The target is 7,8-dihydroneopterin aldolase from a Lentisphaerota bacterium.

Target sequence: MAERPLDRIRIRDWDLACLVGVYEEERRAPRTIRVDLTIHLTPADRHDDLARTVDYARLQQAIAEALAATAYRLIESVAERIAAVVLNDTRVAAVTVCVGKPGALPGARTVEVEITRSRENGLT

Starting nanobody, numbered sequentially along the chain: QVQLVESGGGLVQAGGSLRLSCAASGFLSSAFYLAWYRQAPGKEREWVAAIIVKRDETKYADSVKGRFTISRDNAKNTVYLQMNSLKPEDTAVYYCYVLGIGEYWGQGTQVTVSA

A model of the two together, with the target as the first chain:
Amino acid sequence: MAERPLDRIRIRDWDLACLVGVYEEERRAPRTIRVDLTIHLTPADRHDDLARTVDYARLQQAIAEALAATAYRLIESVAERIAAVVLNDTRVAAVTVCVGKPGALPGARTVEVEITRSRENGLT
Amino acid sequence: QVQLVESGGGLVQAGGSLRLSCAASGFLSSAFYLAWYRQAPGKEREWVAAIIVKRDETKYADSVKGRFTISRDNAKNTVYLQMNSLKPEDTAVYYCYVLGIGEYWGQGTQVTVSA
């Protein structure tokens, strides 16, 4: 049975500076990662009211602060942290996070990890 | 908007010292990562030194360890690079870099070390 999809906010091609990687040079200086978010909203009547929807500018700030707090080894861990931050907003039912590390693999445009997390489980 | 203005560059003889300053118009105390980079003529920009704020760590490129010291003064919103025992190969434009909520670069200050 296919239920009606939840309303979504998408943030695409968001470049962030982040300390990520296993090598010393990667852990001492930030590199740009690429973040894509698909944010599935809880059902709500929003009444054209900013207070009833996700404030994506404030969310962007919260994500940047969270990622700046530590150095990560794996882009999977970065994706998990981003998902956790997004899910702190009760107006979010689920989030899909895609994190890319451009130039990480010779000959490839990027290496990406994609995860989906929800309030009740990390499974769909 | 945060602006970064570097100062303290100039001409100095080998073995001499310079202290670079990077004044931020805004919030240095909210920054998470503070760094200096440099770019010599014909070369790519290279990382020199950094403060990783949450880990209370300073880090240095091998070429400057023991000679350069990065520091900050939050009350003055300023990042410093103390450069001692300067060598001609330290000649470059030095750029201040600050990572907070946003990413910010200075316009650079020239350091020239004569033999």

Nothing here was measured: every structure and every effect on binding is a model's prediction.

## Two arginines in CDR1

What do S30R and A31R do, given that the binder's Ser30 and Ala31 make no steady target contact? The design is predicted to bind more tightly and becomes the working design. Arg30 forms a salt bridge with the target's Glu65, while Arg31 finds no steady partner. The charge pairing probably helps, though neither mutation is tried alone.

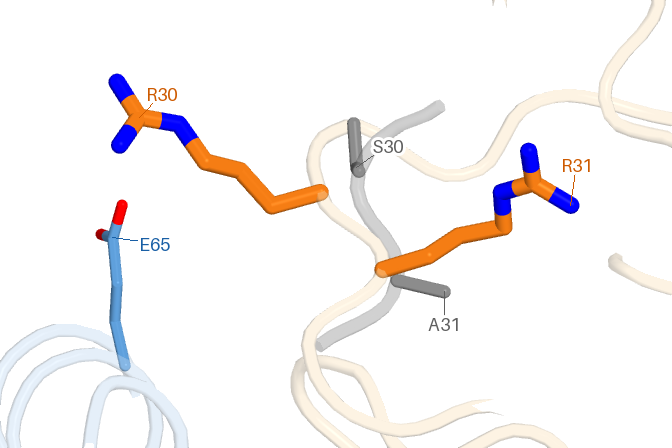
S30R and A31R near Glu65, with old side chains gray, new ones orange and target residues blue. In every panel, a dashed line is a polar contact in that particular model; the discussion ignores those that don't recur across predictions.

## Positions 52 and 100

Ile52 in CDR2 rests against the target's Leu19, and Gly100 in CDR3 grazes its Ala68. What follows from I52F with G100S? Predicted binding tightens, and both are kept. Phe52 reaches the target's Arg28 as well as Leu19, while Ser100 still only grazes Ala68. The broader ring may cover this patch better, but the serine could contribute too.

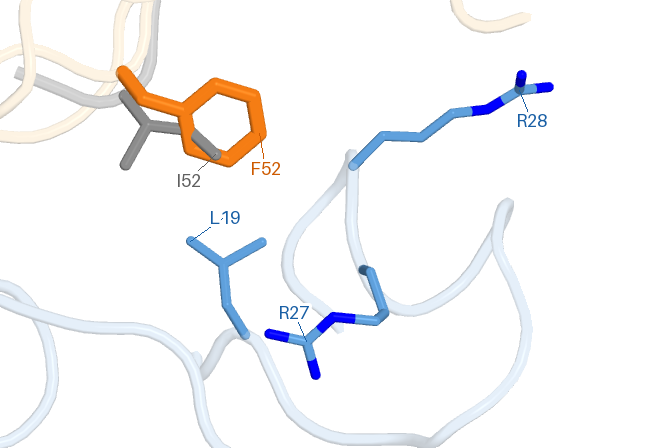
I52F beside the target's Leu19, Arg27 and Arg28.

## Positions 52 and 99

How do F52M and L99I fare, when Phe52 lies against the target's Leu19 and Arg28, and Leu99 against its Ala68? This design is predicted to bind much more weakly, and both mutations are dropped. The model cannot place it reliably. Both side chains remain hydrophobic, so shape may matter at one or both positions.

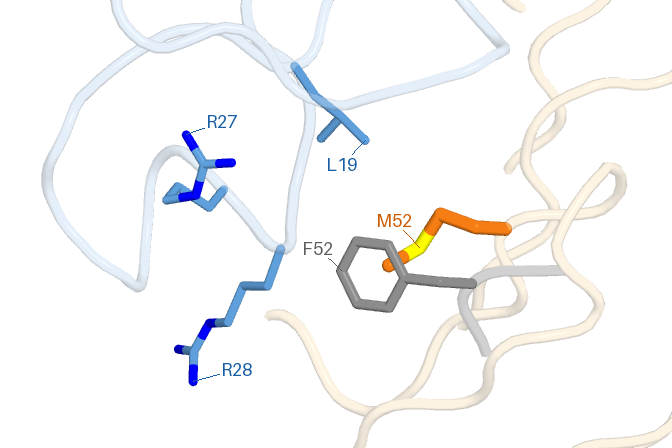
F52M with the target's Leu19, Arg27 and Arg28.

## An acid at position 50

Ala50 in CDR2 just brushes the target's Arg28. What happens with A50D? Much weaker binding is predicted, with no trustworthy placement, so alanine stays. An acid near an arginine looks attractive, but there may be too little room for anything larger than a methyl group.

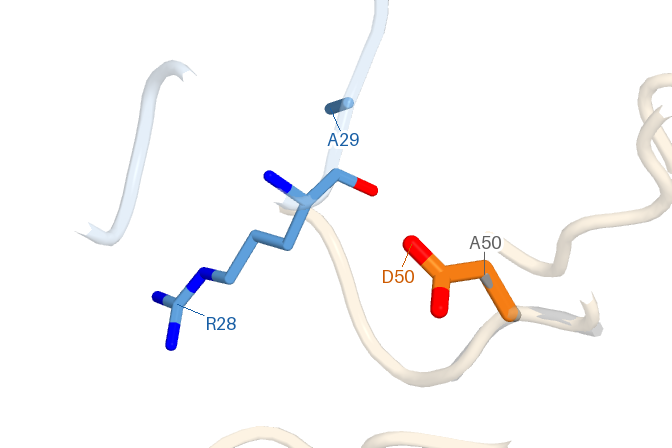
A50D near the target's Arg28 and Ala29, with the variant laid onto the earlier design's pose.

## Two hydroxyl side chains

The binder's Arg55 now has no steady contact, and Ile101 only skims the target's Gln61 and Ala64. What comes of R55S and I101T? The pair is predicted to bind more tightly and joins the working design. Ser55 has no steady partner either, but Thr101 settles against the target's Glu65, and the binder's Lys59 regains contact with Arg28. Threonine may suit this polar stretch of helix, though removing the charge at 55 could also matter.

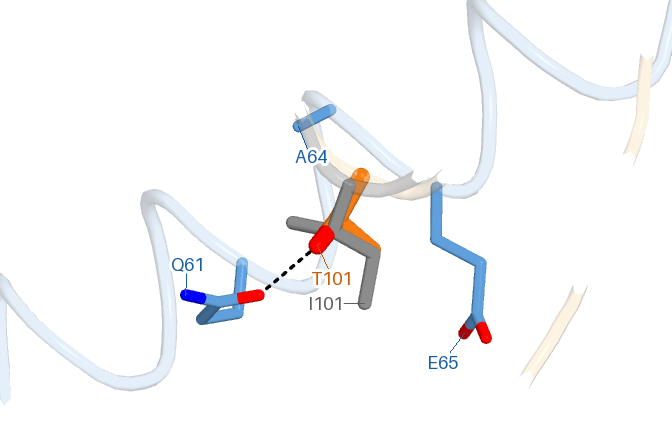
I101T beside the target's Gln61, Ala64 and Glu65.

## Positions 32 and 101

What about F32W with T101M, where Phe32 covers the target's Glu65, Ala68 and Ala69, and Thr101 meets Glu65? The model predicts much weaker binding, and neither is adopted. Trp32 keeps the two alanines but loses Glu65, while Met101 touches Gln61 and Glu65. Two larger side chains may crowd the helix, although their effects cannot be separated.

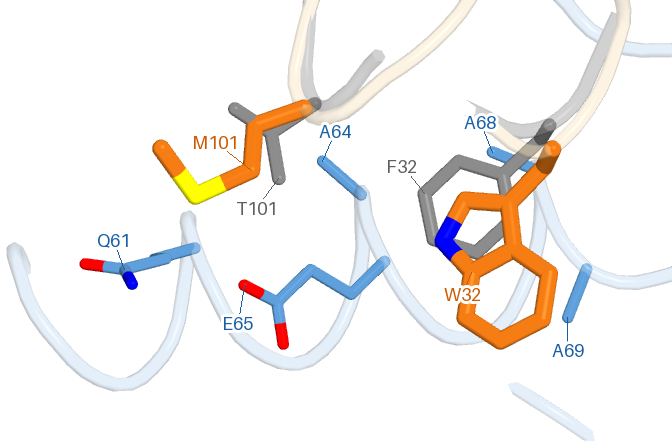
F32W and T101M with the target's Gln61, Ala64, Glu65, Ala68 and Ala69.

## A ring at position 59

Lys59 in CDR2 forms a salt bridge with the target's Glu24 and leans on its Arg28. Does K59Y change anything? Predicted binding is about the same, and the working design keeps lysine. Tyr59 retains Arg28 without the salt bridge. The binder's Phe52 gains the target's Ala69, Thr70 and Ala71, while Phe32 and Tyr33 shed contacts, so gains and losses may cancel.

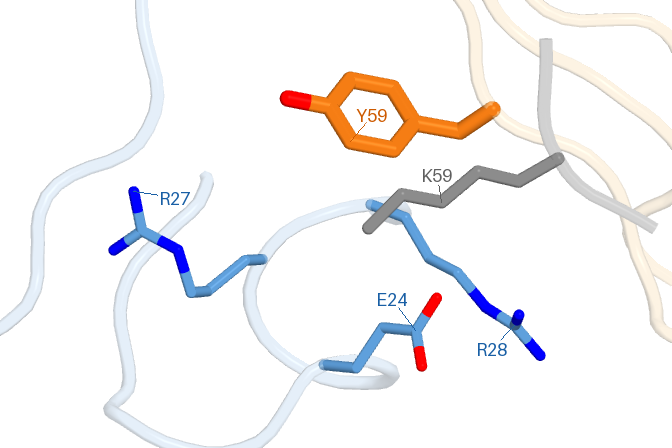
K59Y with the target's Glu24, Arg27 and Arg28.

## Positions 33 and 101

Tyr33 in CDR1 nestles against the target's Leu19, Arg28, Ala29 and Pro30 and hydrogen-bonds to the Arg28 backbone, while Thr101 touches Glu65. Where do Y33N and T101M lead? They are predicted to weaken binding greatly and are discarded. No dependable pose emerges. Asparagine is probably too short to replace the tyrosine, but Met101 may share responsibility.

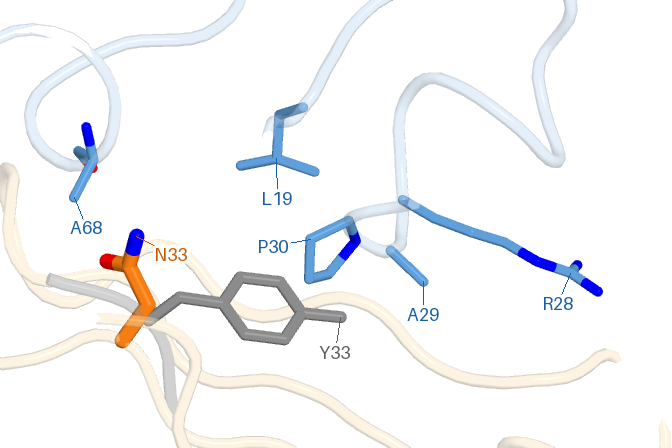
Y33N near the target's Leu19, Arg28, Ala29, Pro30 and Ala68, with the variant laid onto the earlier design's pose.

## Alanine at position 32

What does F32A do to a position whose ring lies across the target's Glu65, Ala68 and Ala69? The design is predicted to bind more tightly, and Ala32 is carried forward. It only grazes Ala68, but its binder neighbors engage: Ser29 hydrogen-bonds to Glu65, and Arg31 presses against the same glutamate. The ring was plausibly holding CDR1 away from the helix, so a residue can make contacts and still be in the way.

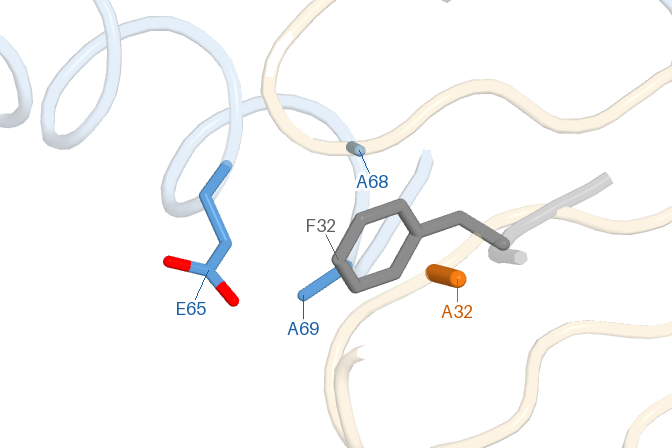
F32A facing the target's Glu65, Ala68 and Ala69.

## Positions 33 and 99

Tyr33 touches the target's Leu19, Arg28 and Pro30 and keeps its hydrogen bond, while Leu99 contacts Ala17, Pro30 and Ala68. How does Y33F with L99Y compare? Binding is predicted to be far weaker, with no reliable pose, so the working design stands. Phenylalanine lacks the hydroxyl that presumably bonds to the Arg28 backbone, and tyrosine may overfill position 99. Either could explain the result.

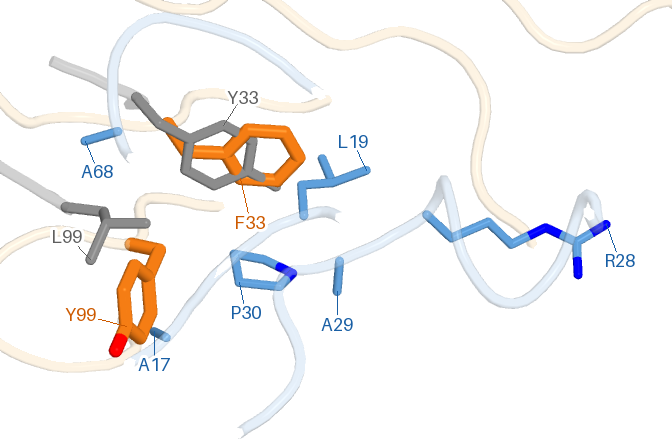
Y33F and L99Y with the target's Ala17, Leu19, Arg28, Ala29, Pro30 and Ala68, the variant laid onto the earlier design's pose.

## Aromatics at 31 and 100

Arg31 now lies against the target's Glu65 and Ala69, near its like-charged Arg81, and makes a backbone-to-backbone hydrogen bond with Ala69. Ser100 makes another with Glu65. What is the effect of R31Y and S100W? The prediction is much weaker binding, and both are set aside. Trp100 hydrogen-bonds to Glu65, but Tyr31 has no steady contact, and the binder's Ser29 loses Glu65. The loops seem to have lost their close fit to the helix.

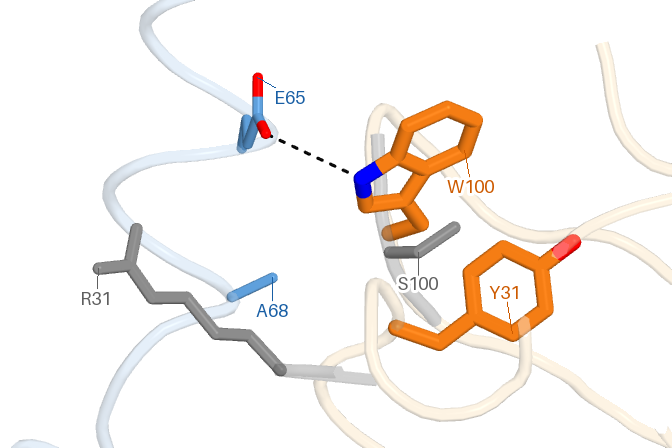
R31Y and S100W near the target's Glu65 and Ala68, with the old binder laid onto the new pose.

## Small residues at 31 and 100

What if the same Arg31 and Ser100, bonded to the target's Ala69 and Glu65, undergo R31S and S100G? This design is also predicted to bind much more weakly and is not kept. Ser31 has no steady contact, Gly100 merely brushes the target's Ala64 and Ala68, and Ser29 again loses Glu65. Since large and small replacements lose the same backbone bonds, bulk alone is an unlikely explanation. Arginine and serine may together position the loops.

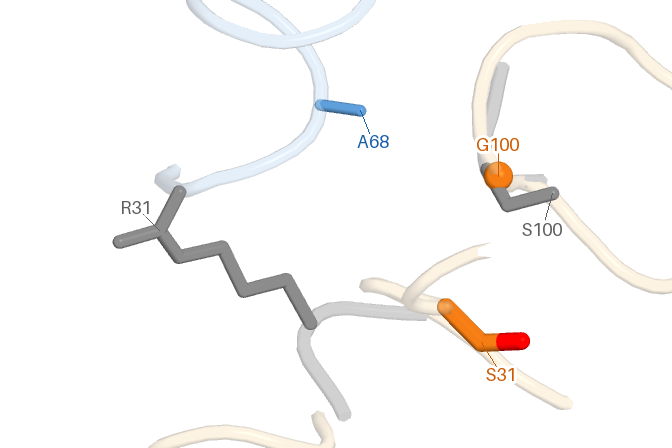
R31S and S100G near the target's Ala68, with the old binder laid onto the new pose.

## Valine at position 50

How does an uncharged mutation, A50V, behave where alanine lightly touches the target's Arg28? Predicted binding is far weaker, and Ala50 remains. Valine still only brushes Arg28, and the binder's Lys59 loses the target's Arg27. These small changes hardly explain the drop, but together with A50D they suggest limited space.

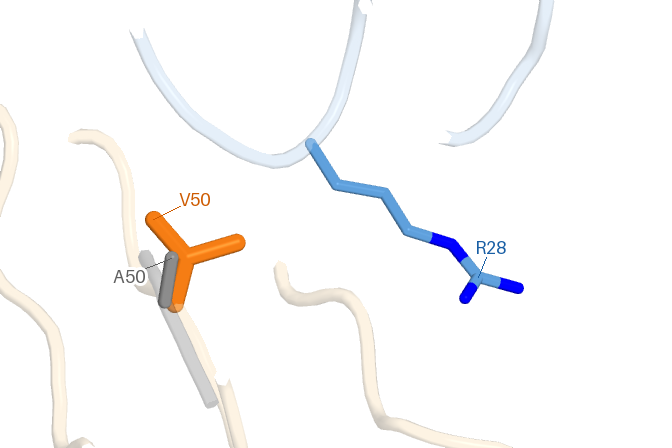
A50V beside the target's Arg28.

## Positions 33 and 52

Tyr33 holds the target's Leu19, Arg28 and Pro30, and Phe52 now spans Leu19, Ala69 and Thr70. What do Y33V and F52M bring? The model expects much weaker binding and finds no convincing pose, so neither is retained. Both rings flanking Leu19 disappear at once, probably leaving it poorly covered.

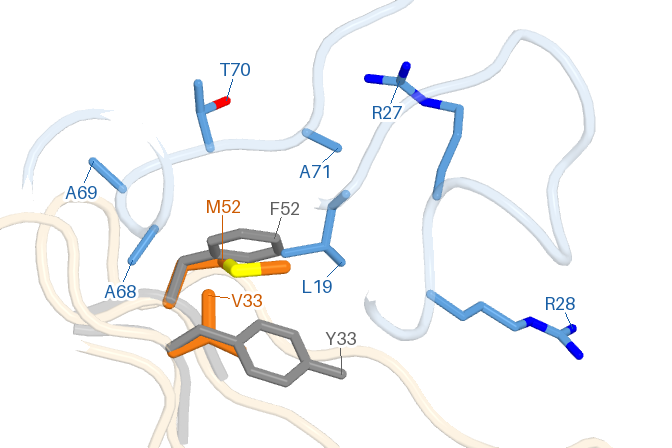
Y33V and F52M with the target's Leu19, Arg27, Arg28 and Ala68 through Ala71, the variant laid onto the earlier design's pose.

## Isoleucine at position 33

What does Y33I do alone, replacing the ring that meets the target's Leu19 and Pro30 and hydrogen-bonds to Arg28? It is predicted to bind far more weakly, with its placement uncertain, and tyrosine stays. This isolates position 33: hydrophobicity is apparently insufficient without tyrosine's shape, its hydroxyl, or both.

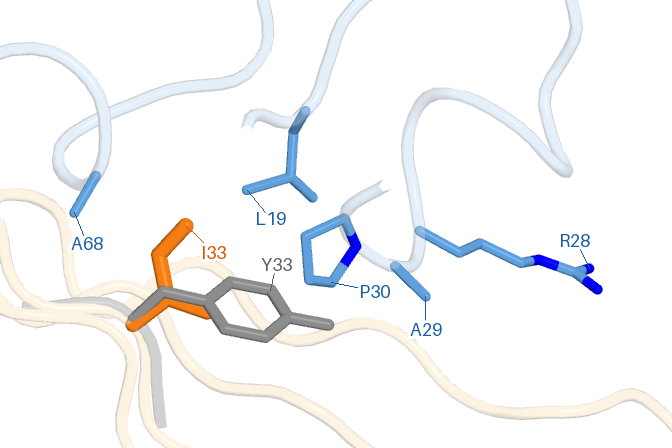
Y33I near the target's Leu19, Arg28, Ala29, Pro30 and Ala68, with the variant laid onto the earlier design's pose.

## Positions 52 and 101

Phe52 sits against the target's Leu19, Ala69 and Thr70, and Thr101 now touches its Gln61. How do F52R and T101V turn out? Much weaker binding is predicted, leaving the working design unchanged. Val101 keeps Gln61, but Arg52 only skims its surroundings, and the binder's Arg31 and Ser100 lose contacts with Glu65. A flexible, charged side chain probably suits this largely nonpolar patch poorly, though valine may contribute.

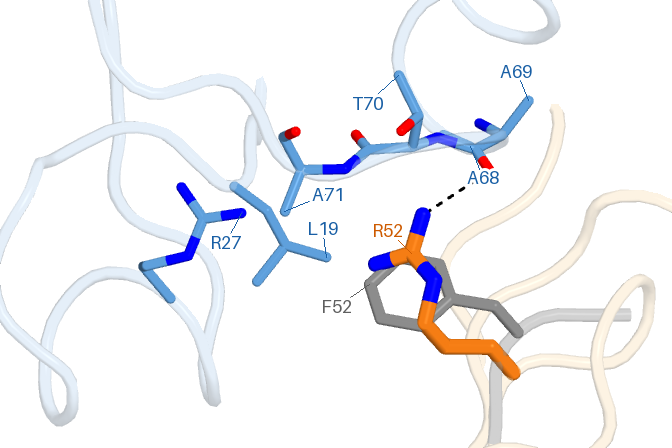
F52R with the target's Leu19, Arg27 and Ala68 through Ala71.

## What this target wants

The best design carries S30R, A31R, F32A, I52F, R55S, G100S and I101T. It is predicted to bind much more tightly than the starting nanobody, with a confidently modelled interface.

Final sequence: QVQLVESGGGLVQAGGSLRLSCAASGFLSRRAYLAWYRQAPGKEREWVAAIFVKSDETKYADSVKGRFTISRDNAKNTVYLQMNSLKPEDTAVYYCYVLSTGEYWGQGTQVTVSA

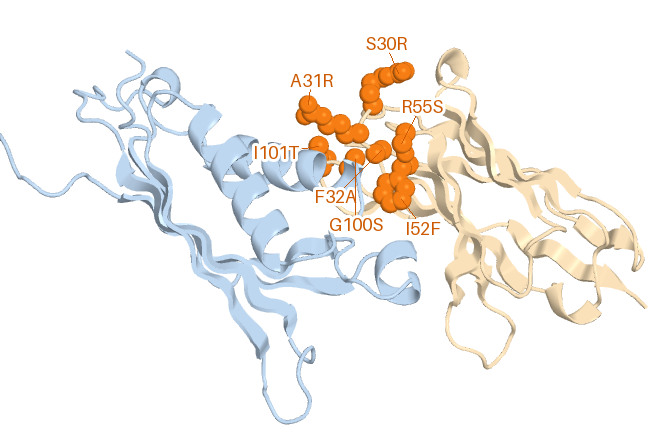
The final complex, with the target pale blue, the binder pale orange and side chains that differ from the start as orange spheres.

At the target's loops around Leu19 and Arg28, the predictions favor tyrosine at binder position 33, supplying a ring and a hydrogen bond, and phenylalanine at 52. The binder's Trp47 also lies against Arg28, and its Asp62 forms a salt bridge there. Lys59 pairs with the target's Glu24, although tyrosine does about as well. Leu99 covers the target's Ala17, Pro30 and Ala68.

Along the helix bearing Glu65, the predictions favor a close approach. Alanine at binder position 32 appears to make room, Ser29, Arg31 and Ser100 provide hydrogen bonds, and Thr101 meets the target's Gln61. Arg30 and Ser55 arrived in favorable pairs but have no steady final contacts.

The predictions argue against replacing Tyr33, enlarging Ala50 or putting a ring at 32. On the less direct evidence of paired mutations, they also discourage changing Arg31, Phe52, Leu99 or Ser100, or placing methionine at 101.